Side-chain edits in a nanobody designed against lysophospholipase L1

A tryptophan on a helix near the C-terminus marked the site on the target, lysophospholipase L1 from Oscillospiraceae. It belonged to a nonpolar patch, with charged and polar residues making up much of the remaining site.

Target sequence: MKRLTQIQVLGDSVLKGVQVDPATNRYITKNEIDIPALEREFGLVVRNQSHFGATCVKGARLLDRLLSRAEPCDAVVMDFGGNDCDYTWPEIAADPAGTHQPHVPPTEFKERYRTMIRKIQERDMVPVLVTLPPLEPQRFFDWWCKDLDQPAVRRWLGGISNIYAHQEHYSRIVEQVAREEGAALVDVRGTFLNHGHLETLICADGTHPNSAGQELITQAFREFGLRWEKALRQQTA

Starting nanobody (VHH) sequence: QVQLVESGGGLVQAGGSLRLSCAASGFTYPPFYMYWYRQAPGKEREWVAAINLFLGTTEYADSVKGRFTISRDNAKNTVYLQMNSLKPEDTAVYYCYVRRGRDYWGQGTQVTVSA

Here is the predicted structure of the unmutated complex.
């Protein structure tokens, strides 16, 4: 069993640890995902290359740059989908009868993830995909569409719950491509859903995990690390 | 150097049981998923069952649900397919499969279910 010590994280604002400051309603990088605790417990060195607003298109470029360097790397953690599935909401408000596409459509999102996984595996590294934390759809709509023609956006959406369902579809694509390509999966979404009371885990923007949510992200990664160590012990026994 | 080796096939009467094994070796780290497929004469290879070796979660084709059980012994890098209530239509060569960078197939084990 391969021991994992050198970890690269390619992610978006979720793994960057972005939150909404409740006092100011501004974005801050509070970052309460306890990477140092994970490093101590599992003997890791983690380099977090996560960026606010990143899609898997940016992720692919970051991966290519990582692979061009001769730095030690045992695993690549990838956290994309939240920005990929998103829309340019002012365009929808201005043309609610029109056809609108997410920033990275589902087929392209899946194929880009497949390509990134294969590149990592060709280097004998471990690809680790992360499922998407659930959205709170009413907060999402209230935050991202507050200055828009909301009735027009609702006509295009068909219902506020479709914000959640659409993002869930991208989380399912992450699970599907991980299974199809034989990548590892950290099930952050499942950890949130098992906790329940999602309204207590998500910031006012309906999107970013708050402090309690970031603790659950830490827990999801800790659970993965424990399973990896158990598998290591069982292979050597 | 990667090898997948199936065993446990044979001839059995309808209603009987067989247990297939798939031993994996040569991977630099254990597969996260292992699959069983089967191919009946004159038919395309079809998916039968899957297991996530980390989480222990399983999935089955509708045609085998309730009759087949996939399981694991991670210490031996071995996956099993327990096949109960066998039918003549289960007659096939059974393959284990892993995808990691490329497709890895075992050589298959014959299961024949007589009426």
């Amino acid at each position: 069993m391969k021991r994992l010590t050198q970890i690269q994280v390619l992610g978006d604002s979720v793994l960057k640890g972005v939150q909404v400051d409740p006092a100011t309603n501004r974005y801050i990088t509070k970052n309460e995902i306890d990477i140092p605790a994970l490093e101590r417990e599992f003997g890791l060195v983690v380099r977090n290359q996560s960026h606010f607003g990143a899609t898997c298109v940016k992720g692919a470029r970051l991966l290519d740059r990582l692979l061009s360097r001769a730095e030690p790397c045992d695993a690549v953690v990838m956290d994309f989908g939240g920005n990929d599935c998103d829309y340019t909401w002012p365009e929808i408000a201005a043309d609610p009868a029109g056809t609108h596409q997410p920033h990275v459509p589902p087929t392209e999102f899946k194929e880009r993830y497949r390509t990134m996984i294969r590149k990592i595996q060709e280097r004998d590294m471990v690809p680790v995909l992360v499922t998407l934390p659930p959205l709170e759809p009413q907060r999402f709509f209230d935050w991202w569409c507050k200055d828009l023609d909301q009735p027009a956006v609702r006509r295009w959406l068909g219902g506020i719950s479709n914000i959640y369902a659409h993002q869930e579809h991208y989380s399912r694509i992450v699970e599907q491509v991980a299974r199809e390509e034989g990548a590892a999966l950290v099930d952050v979404r499942g950890t949130f859903l098992n906790h329940g009371h999602l309204e207590t885990l998500i910031c006012a923007d309906g999107t970013h995990p708050n402090s309690a949510g970031q603790e659950l992200i830490t827990q999801a990664f800790r659970e993965f690390g424990l399973r990896w160590e158990k598998a290591l012990r069982q292979q050597t026994a | 150097q990667v090898q997948l080796v199936e065993s446990g096939g044979g001839l059995v009467q309808a209603g009987g049981s067989l247990r297939l094994s798939c031993a994996a070796s040569g991977f630099t780290y254990p597969p996260f998923y292992m699959y069983w497929y089967r191919q009946a004469p004159g038919k395309e290879r079809e998916w039968v069952a899957a297991i996530n070796l980390f989480l222990g979660t399983t999935e089955y084709a509708d045609s085998v649900k309730g009759r087949f059980t996939i399981s694991r012994d991670n210490a031996k890098n071995t996956v099993y397919l327990q096949m109960n209530s066998l039918k003549p239509e289960d007659t096939a060569v059974y393959y284990c499969y892993v995808r990691r960078g490329r497709d890895y197939w075992g050589q298959g084990t014959q299961v024949t279910v007589s009426a």

Every structure and every effect on binding was predicted by computer, and none was measured. Residues were numbered sequentially along each chain, without an antibody scheme. Initially, binder Tyr29, Phe32 and Phe54 converged on the target's tryptophan, Trp228. Each design was made by editing the best binder so far, the incumbent, and was compared with it.

Design 1. Tyrosine 33 in CDR1 was changed to phenylalanine, and arginine 100 in CDR3 to aspartate. Tyr33 had rested on target Ala178, Arg179 and Gly182, and Arg100 on target Gln121. Predicted affinity decreased sharply, and no reliable binding mode emerged. Either the lost hydroxyl or the reversed charge could have been responsible.

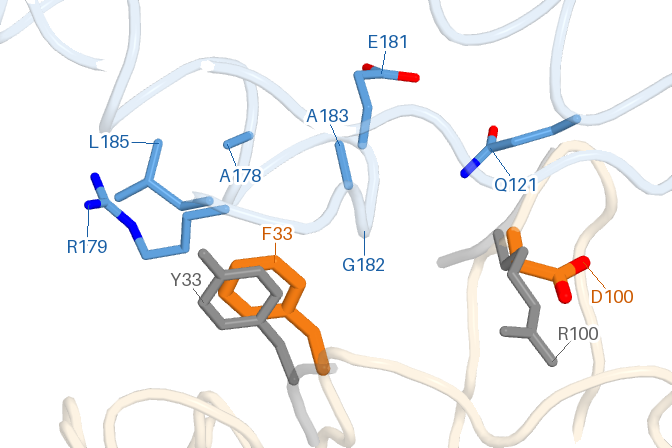
Tyrosine 33 to phenylalanine and arginine 100 to aspartate near target Gln121, Ala178 and Arg179, with old side chains gray, new ones orange and target residues blue. Throughout, dashed lines are the polar contacts of just the one model drawn; the text counts only contacts that most of the models share.

Design 2. Phenylalanine 32 in CDR1, which lay against target Val126, Ala183, Ala184 and Trp228, was changed to alanine. The edit was predicted to be very harmful, and the binder could not be placed with confidence. A methyl group probably could not cover this nonpolar patch as the ring had.

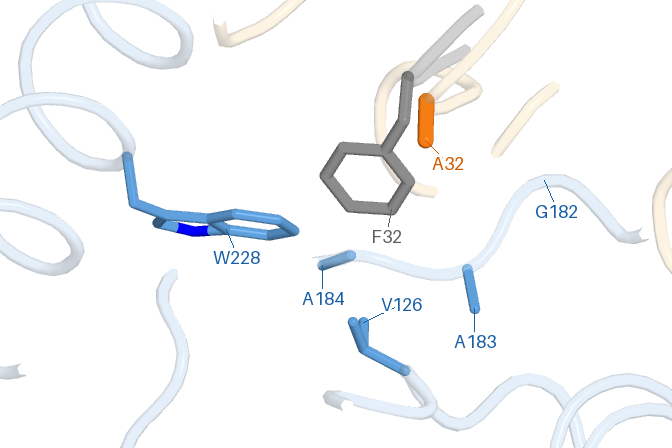
Phenylalanine 32 to alanine, with target Val126, Ala184 and Trp228.

Design 3. Phenylalanine 54 in CDR2 was changed to tyrosine, and arginine 100 to proline. Phe54 had contacted target Phe224, Arg227 and Trp228, and Arg100 target Gln121. A large decrease in predicted affinity followed, with no dependable model of the complex. A hydroxyl among nonpolar groups or a constrained CDR3 backbone might each have been costly.

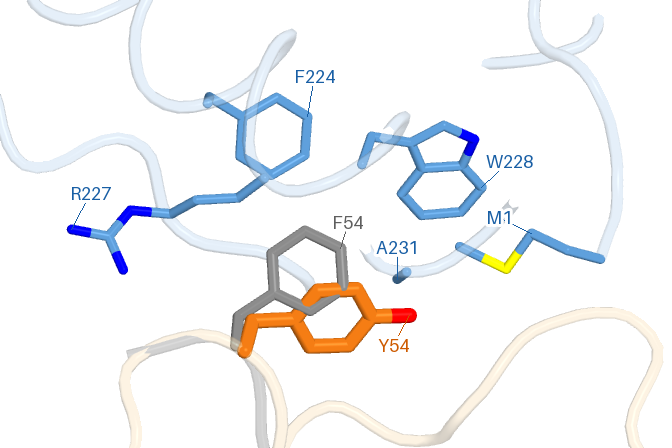
Phenylalanine 54 to tyrosine, overlaid on the earlier design's pose, with target Phe224, Arg227 and Trp228.

Design 4. Glutamate 59 in CDR2 was changed to tyrosine, and glycine 101 in CDR3 to valine. Glu59 had grazed target Arg179, while the Gly101 backbone had hydrogen-bonded to target Gln121. Predicted affinity increased, and both edits entered the incumbent. Tyr59 lay against Arg179 and Val101 against Gln121. Binder Phe32 also reached target Phe224, although binder Tyr29 lost a hydrogen bond to the target backbone. Added packing plausibly helped, but neither edit was tested alone.

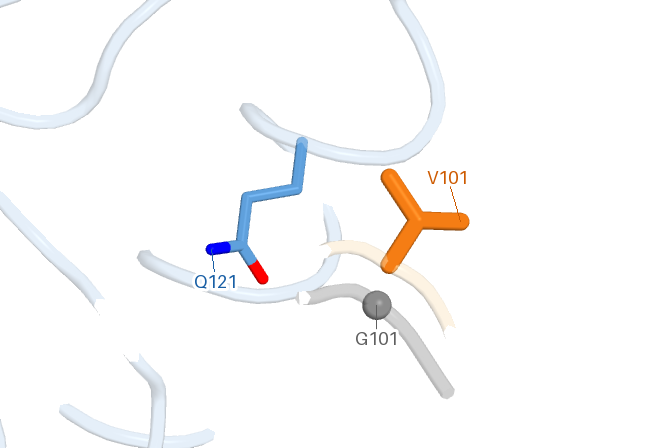
Glycine 101 to valine, beside target Gln121.

Design 5. Proline 30 in CDR1, then touching target Ala231 and Gln235, was changed to valine. Predicted affinity decreased greatly, leaving the binder's position uncertain. Proline restricts the backbone and may have held the loop in shape for its neighbors Tyr29 and Phe32.

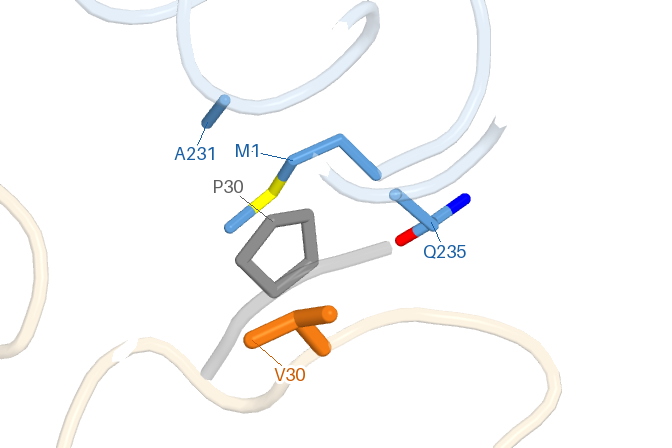
Proline 30 to valine, with target Met1, Ala231 and Gln235.

Design 6. Phenylalanine 32 was changed to leucine, and leucine 55 in CDR2 to arginine. Phe32 had covered the patch around target Trp228, whereas Leu55 had only brushed target Leu185, Asp187 and Arg227. The pair was predicted to be very harmful and yielded no trustworthy complex. Loss of the ring, the added charge or both may have been the cause.

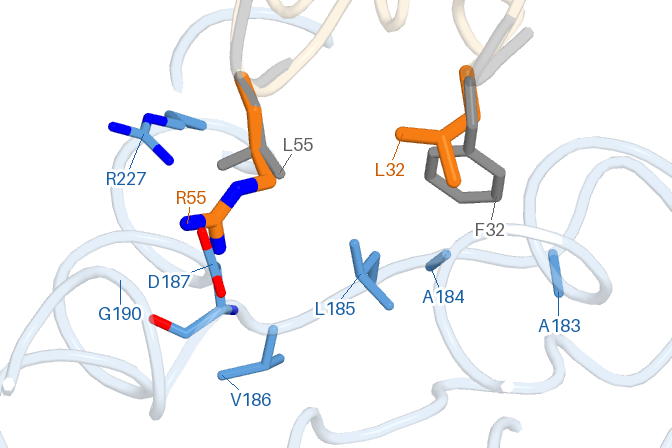
Phenylalanine 32 to leucine and leucine 55 to arginine, overlaid on the earlier design's pose, with target Ala184, Leu185, Asp187 and Arg227.

Design 7. Phenylalanine 54 was changed to tryptophan. It had lain against target Phe224, Arg227, Trp228 and Ala231, with its backbone hydrogen-bonded to Arg227. Predicted affinity decreased. Trp54 lacked that bond, and both it and binder Phe32 lost contact with Phe224, suggesting that the larger ring seated less well.

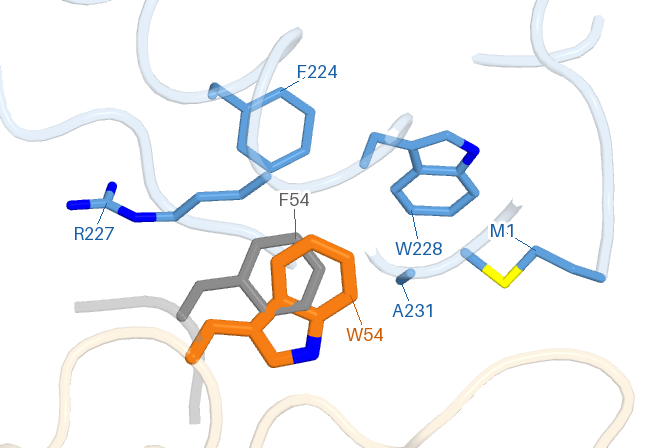
Phenylalanine 54 to tryptophan, with target Phe224, Arg227, Trp228 and Ala231.

Design 8. Leucine 55, in light contact with target Leu185, Asp187 and Arg227, was changed to arginine alone. This brought a steep decrease in predicted affinity, and no binding mode was established. Repulsion from Arg227 may have outweighed any attraction to Asp187. The loss in design 6 therefore could not be assigned to binder Leu32.

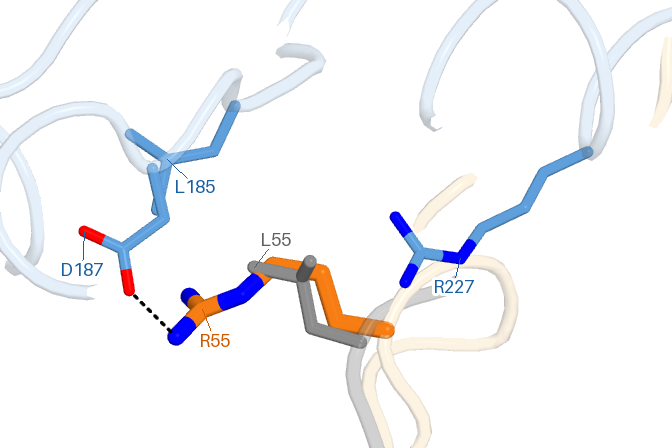
Leucine 55 to arginine, with target Leu185, Asp187 and Arg227.

Design 9. Phenylalanine 32, set among target Val126, Ala183, Ala184, Phe224 and Trp228, was changed to tyrosine. The edit was predicted to be highly harmful, and the complex could not be modelled reliably. Only a hydroxyl had been added, so the patch probably offered it neither room nor a hydrogen-bond partner.

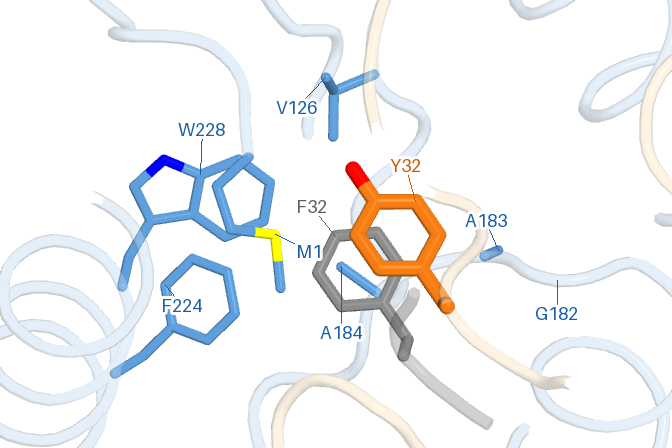
Phenylalanine 32 to tyrosine, with target Val126, Ala184, Phe224 and Trp228.

Design 10. In CDR1, threonine 28 was changed to lysine and tyrosine 33 to tryptophan. Thr28 had skimmed target Met1, Lys2 and Gln235, and Tyr33 had rested on target Ala178, Arg179 and Gly182. The pair was predicted to be helpful and was carried forward. Lys28 formed a salt bridge with target Asp124 and a backbone-to-backbone hydrogen bond with Lys2. Trp33 kept the earlier packing and hydrogen-bonded to the target backbone at Ala178 and Ala183, presumably through its indole NH. Either edit could have supplied the gain.

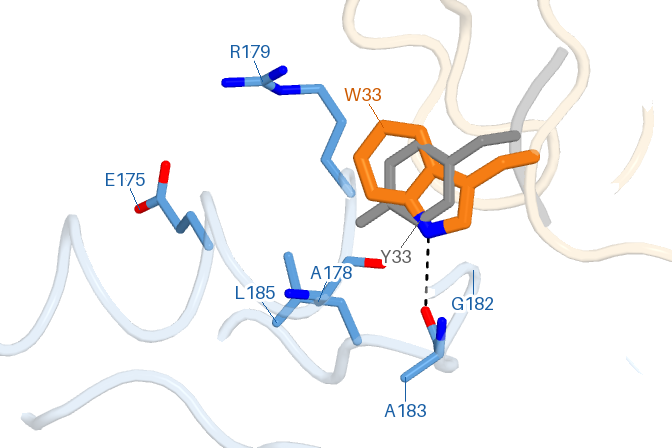
Tyrosine 33 to tryptophan, with target Ala178, Arg179, Gly182 and Ala183.

Design 11. The edit of phenylalanine 54 to tryptophan was repeated in the new incumbent, where Phe54 touched target Phe224, Arg227 and Trp228. Predicted affinity again decreased. Trp54 kept the same partners and the backbone hydrogen bond to Arg227, so the contacts did not explain the loss.

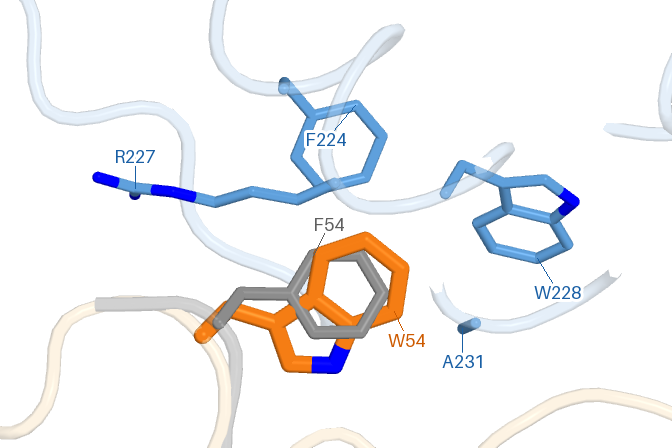
Phenylalanine 54 to tryptophan, beside target Phe224, Arg227 and Trp228.

Design 12. Phenylalanine 54 was changed to leucine, and arginine 99 in CDR3 to histidine. Phe54 had sat on the helix bearing target Trp228, and Arg99 had formed a salt bridge with target Glu181, close to target Arg118. Predicted affinity decreased sharply. Leu54 no longer reached Trp228, and His99 exchanged the salt bridge for a hydrogen bond to target Gln121. Both losses may have mattered.

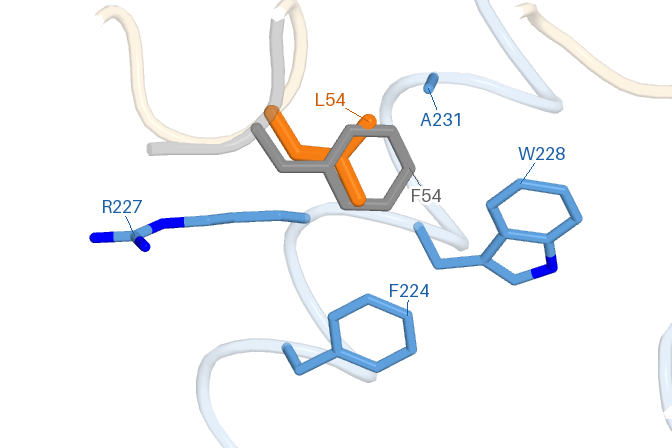
Phenylalanine 54 to leucine, with target Phe224, Arg227 and Trp228.

Design 13. Valine 101, by then in marginal contact with target Gln121 and Asp124, was changed to asparagine. Predicted affinity increased, and this design became the incumbent. Asn101 was equally peripheral, but binder Arg99 gained hydrogen bonds to Gln121 and to the backbone of target Glu181. The benefit may have been indirect, through a better arrangement of CDR3.

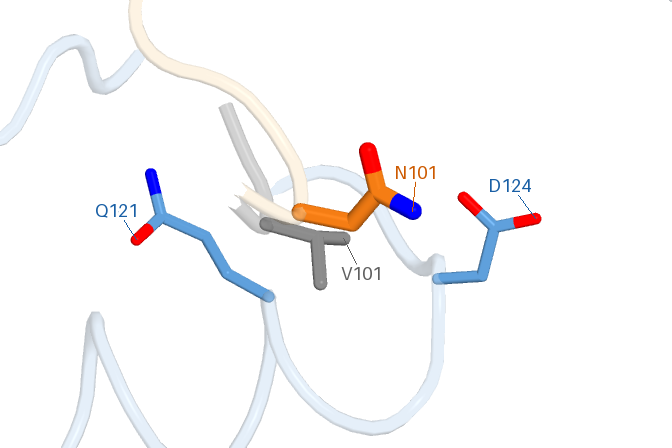
Valine 101 to asparagine, with target Gln121 and Asp124.

Design 14. Phenylalanine 32 was changed to glutamate, and phenylalanine 54 to tyrosine. Both rings had touched target Phe224 and Trp228, and Phe32 also target Val126 and Ala184. The combination was predicted to be very harmful. Neither new residue reached Phe224, and Glu32 also lost Val126. Burying a carboxylate among nonpolar groups was probably costly, although the tyrosine may have contributed.

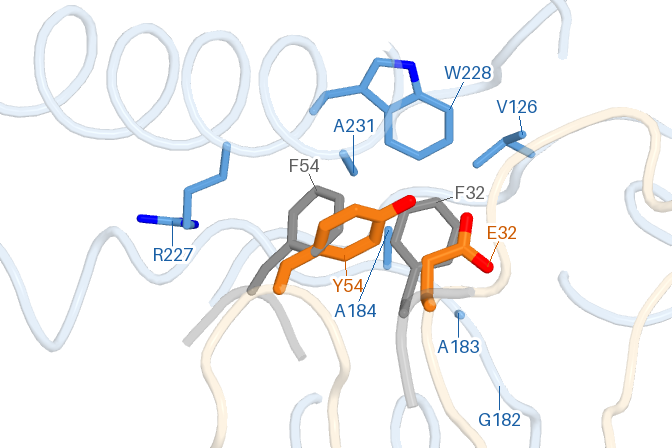
Phenylalanine 32 to glutamate and phenylalanine 54 to tyrosine, with target Val126, Ala184, Arg227 and Trp228.

Design 15. Proline 30 was changed to serine, and phenylalanine 32 to tyrosine. Pro30 had nestled against target Met1, Trp228, Ala231 and Leu232, with Phe32 on the adjoining nonpolar patch. Predicted affinity decreased greatly, and the binder's placement was unresolved. This agreed with the single edits in designs 5 and 9, and left the serine's own effect unknown.

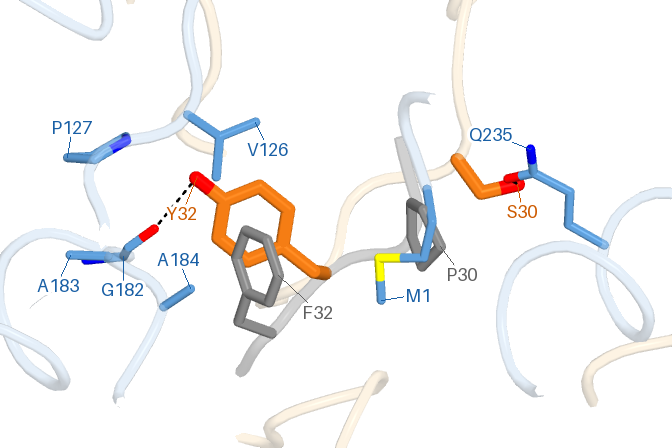
Proline 30 to serine and phenylalanine 32 to tyrosine, with target Met1, Val126, Ala184 and Gln235.

Design 16. Phenylalanine 54 was changed to aspartate, and asparagine 101 to threonine. Phe54 had contacted target Phe224, Arg227 and Trp228, while Asn101 had grazed target Gln121 and Asp124. The edits were predicted to be harmful. Asp54 lost both aromatic partners but formed a salt bridge with Arg227, which may have partly compensated. Thr101 lay against Gln121, which lost its hydrogen bond from binder Arg99.

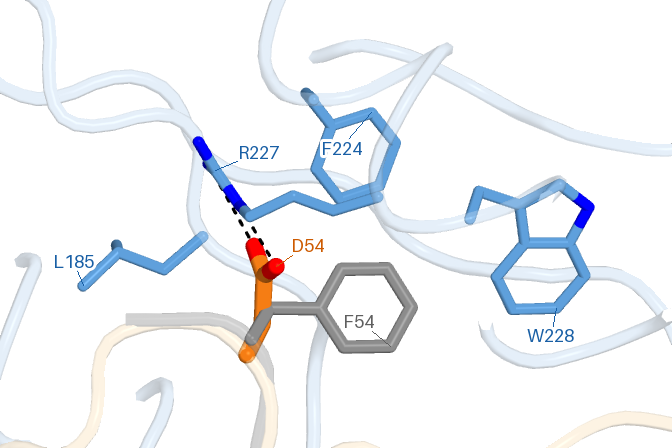
Phenylalanine 54 to aspartate, with target Phe224, Arg227 and Trp228.

Design 17. Lysine 28 was returned to threonine, and tyrosine 59 to glutamate. Lys28 had paired with target Asp124 while lying near the like charge of target Lys2, and Tyr59 had rested on target Arg179. Predicted affinity was essentially unchanged, and the incumbent was retained. Thr28 kept the backbone hydrogen bond with Lys2, and Glu59 lay against Arg179. This hinted that positions 101 and 33 had mattered more in designs 4 and 10, although the two reversions could have offset each other.

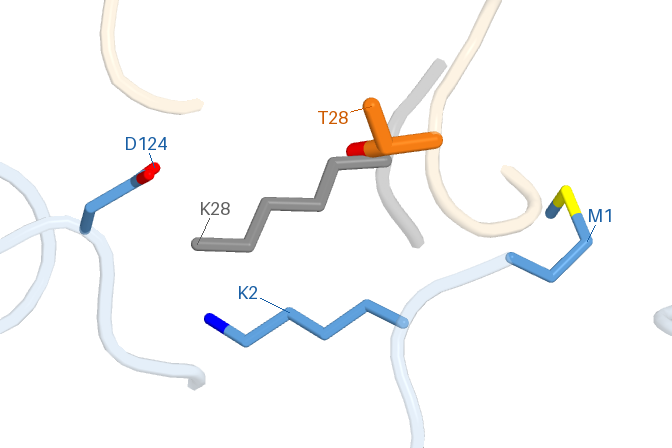
Lysine 28 to threonine, with target Met1, Lys2 and Asp124.

Design 13 was the best overall, differing from the start by Lys28, Trp33, Tyr59 and Asn101. Its predicted affinity was far higher than that of the starting nanobody, and its interface was modelled with moderate confidence.

Final sequence: QVQLVESGGGLVQAGGSLRLSCAASGFKYPPFWMYWYRQAPGKEREWVAAINLFLGTTYYADSVKGRFTISRDNAKNTVYLQMNSLKPEDTAVYYCYVRRNRDYWGQGTQVTVSA

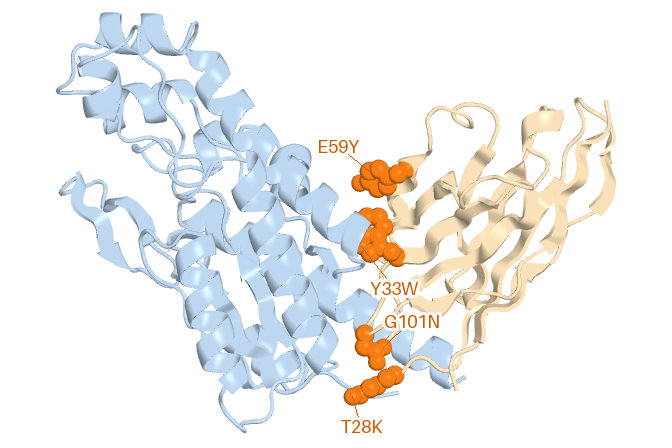
The final complex, with the target pale blue, the binder pale orange and side chains that differ from the start as orange spheres.

The predictions favored a closely fitted nonpolar core around target Trp228, with phenylalanine at binder positions 32 and 54 and proline at 30. Binder Tyr29 shared this surface but was never edited. Around the core, the favored binder had a large hydrogen-bond donor ring, Trp33, against the target backbone, a positive Arg99 at target Glu181, and a small polar Asn101. Of these three, only Asn101 was tested alone. Binder positions 28 and 59 appeared more tolerant. The predictions argued against shrinking Phe32 to alanine or making it polar, enlarging Phe54, replacing Pro30, and putting arginine at position 55 near target Arg227. They also disfavored aspartate or proline in place of binder Arg100, although each was tried only alongside another edit.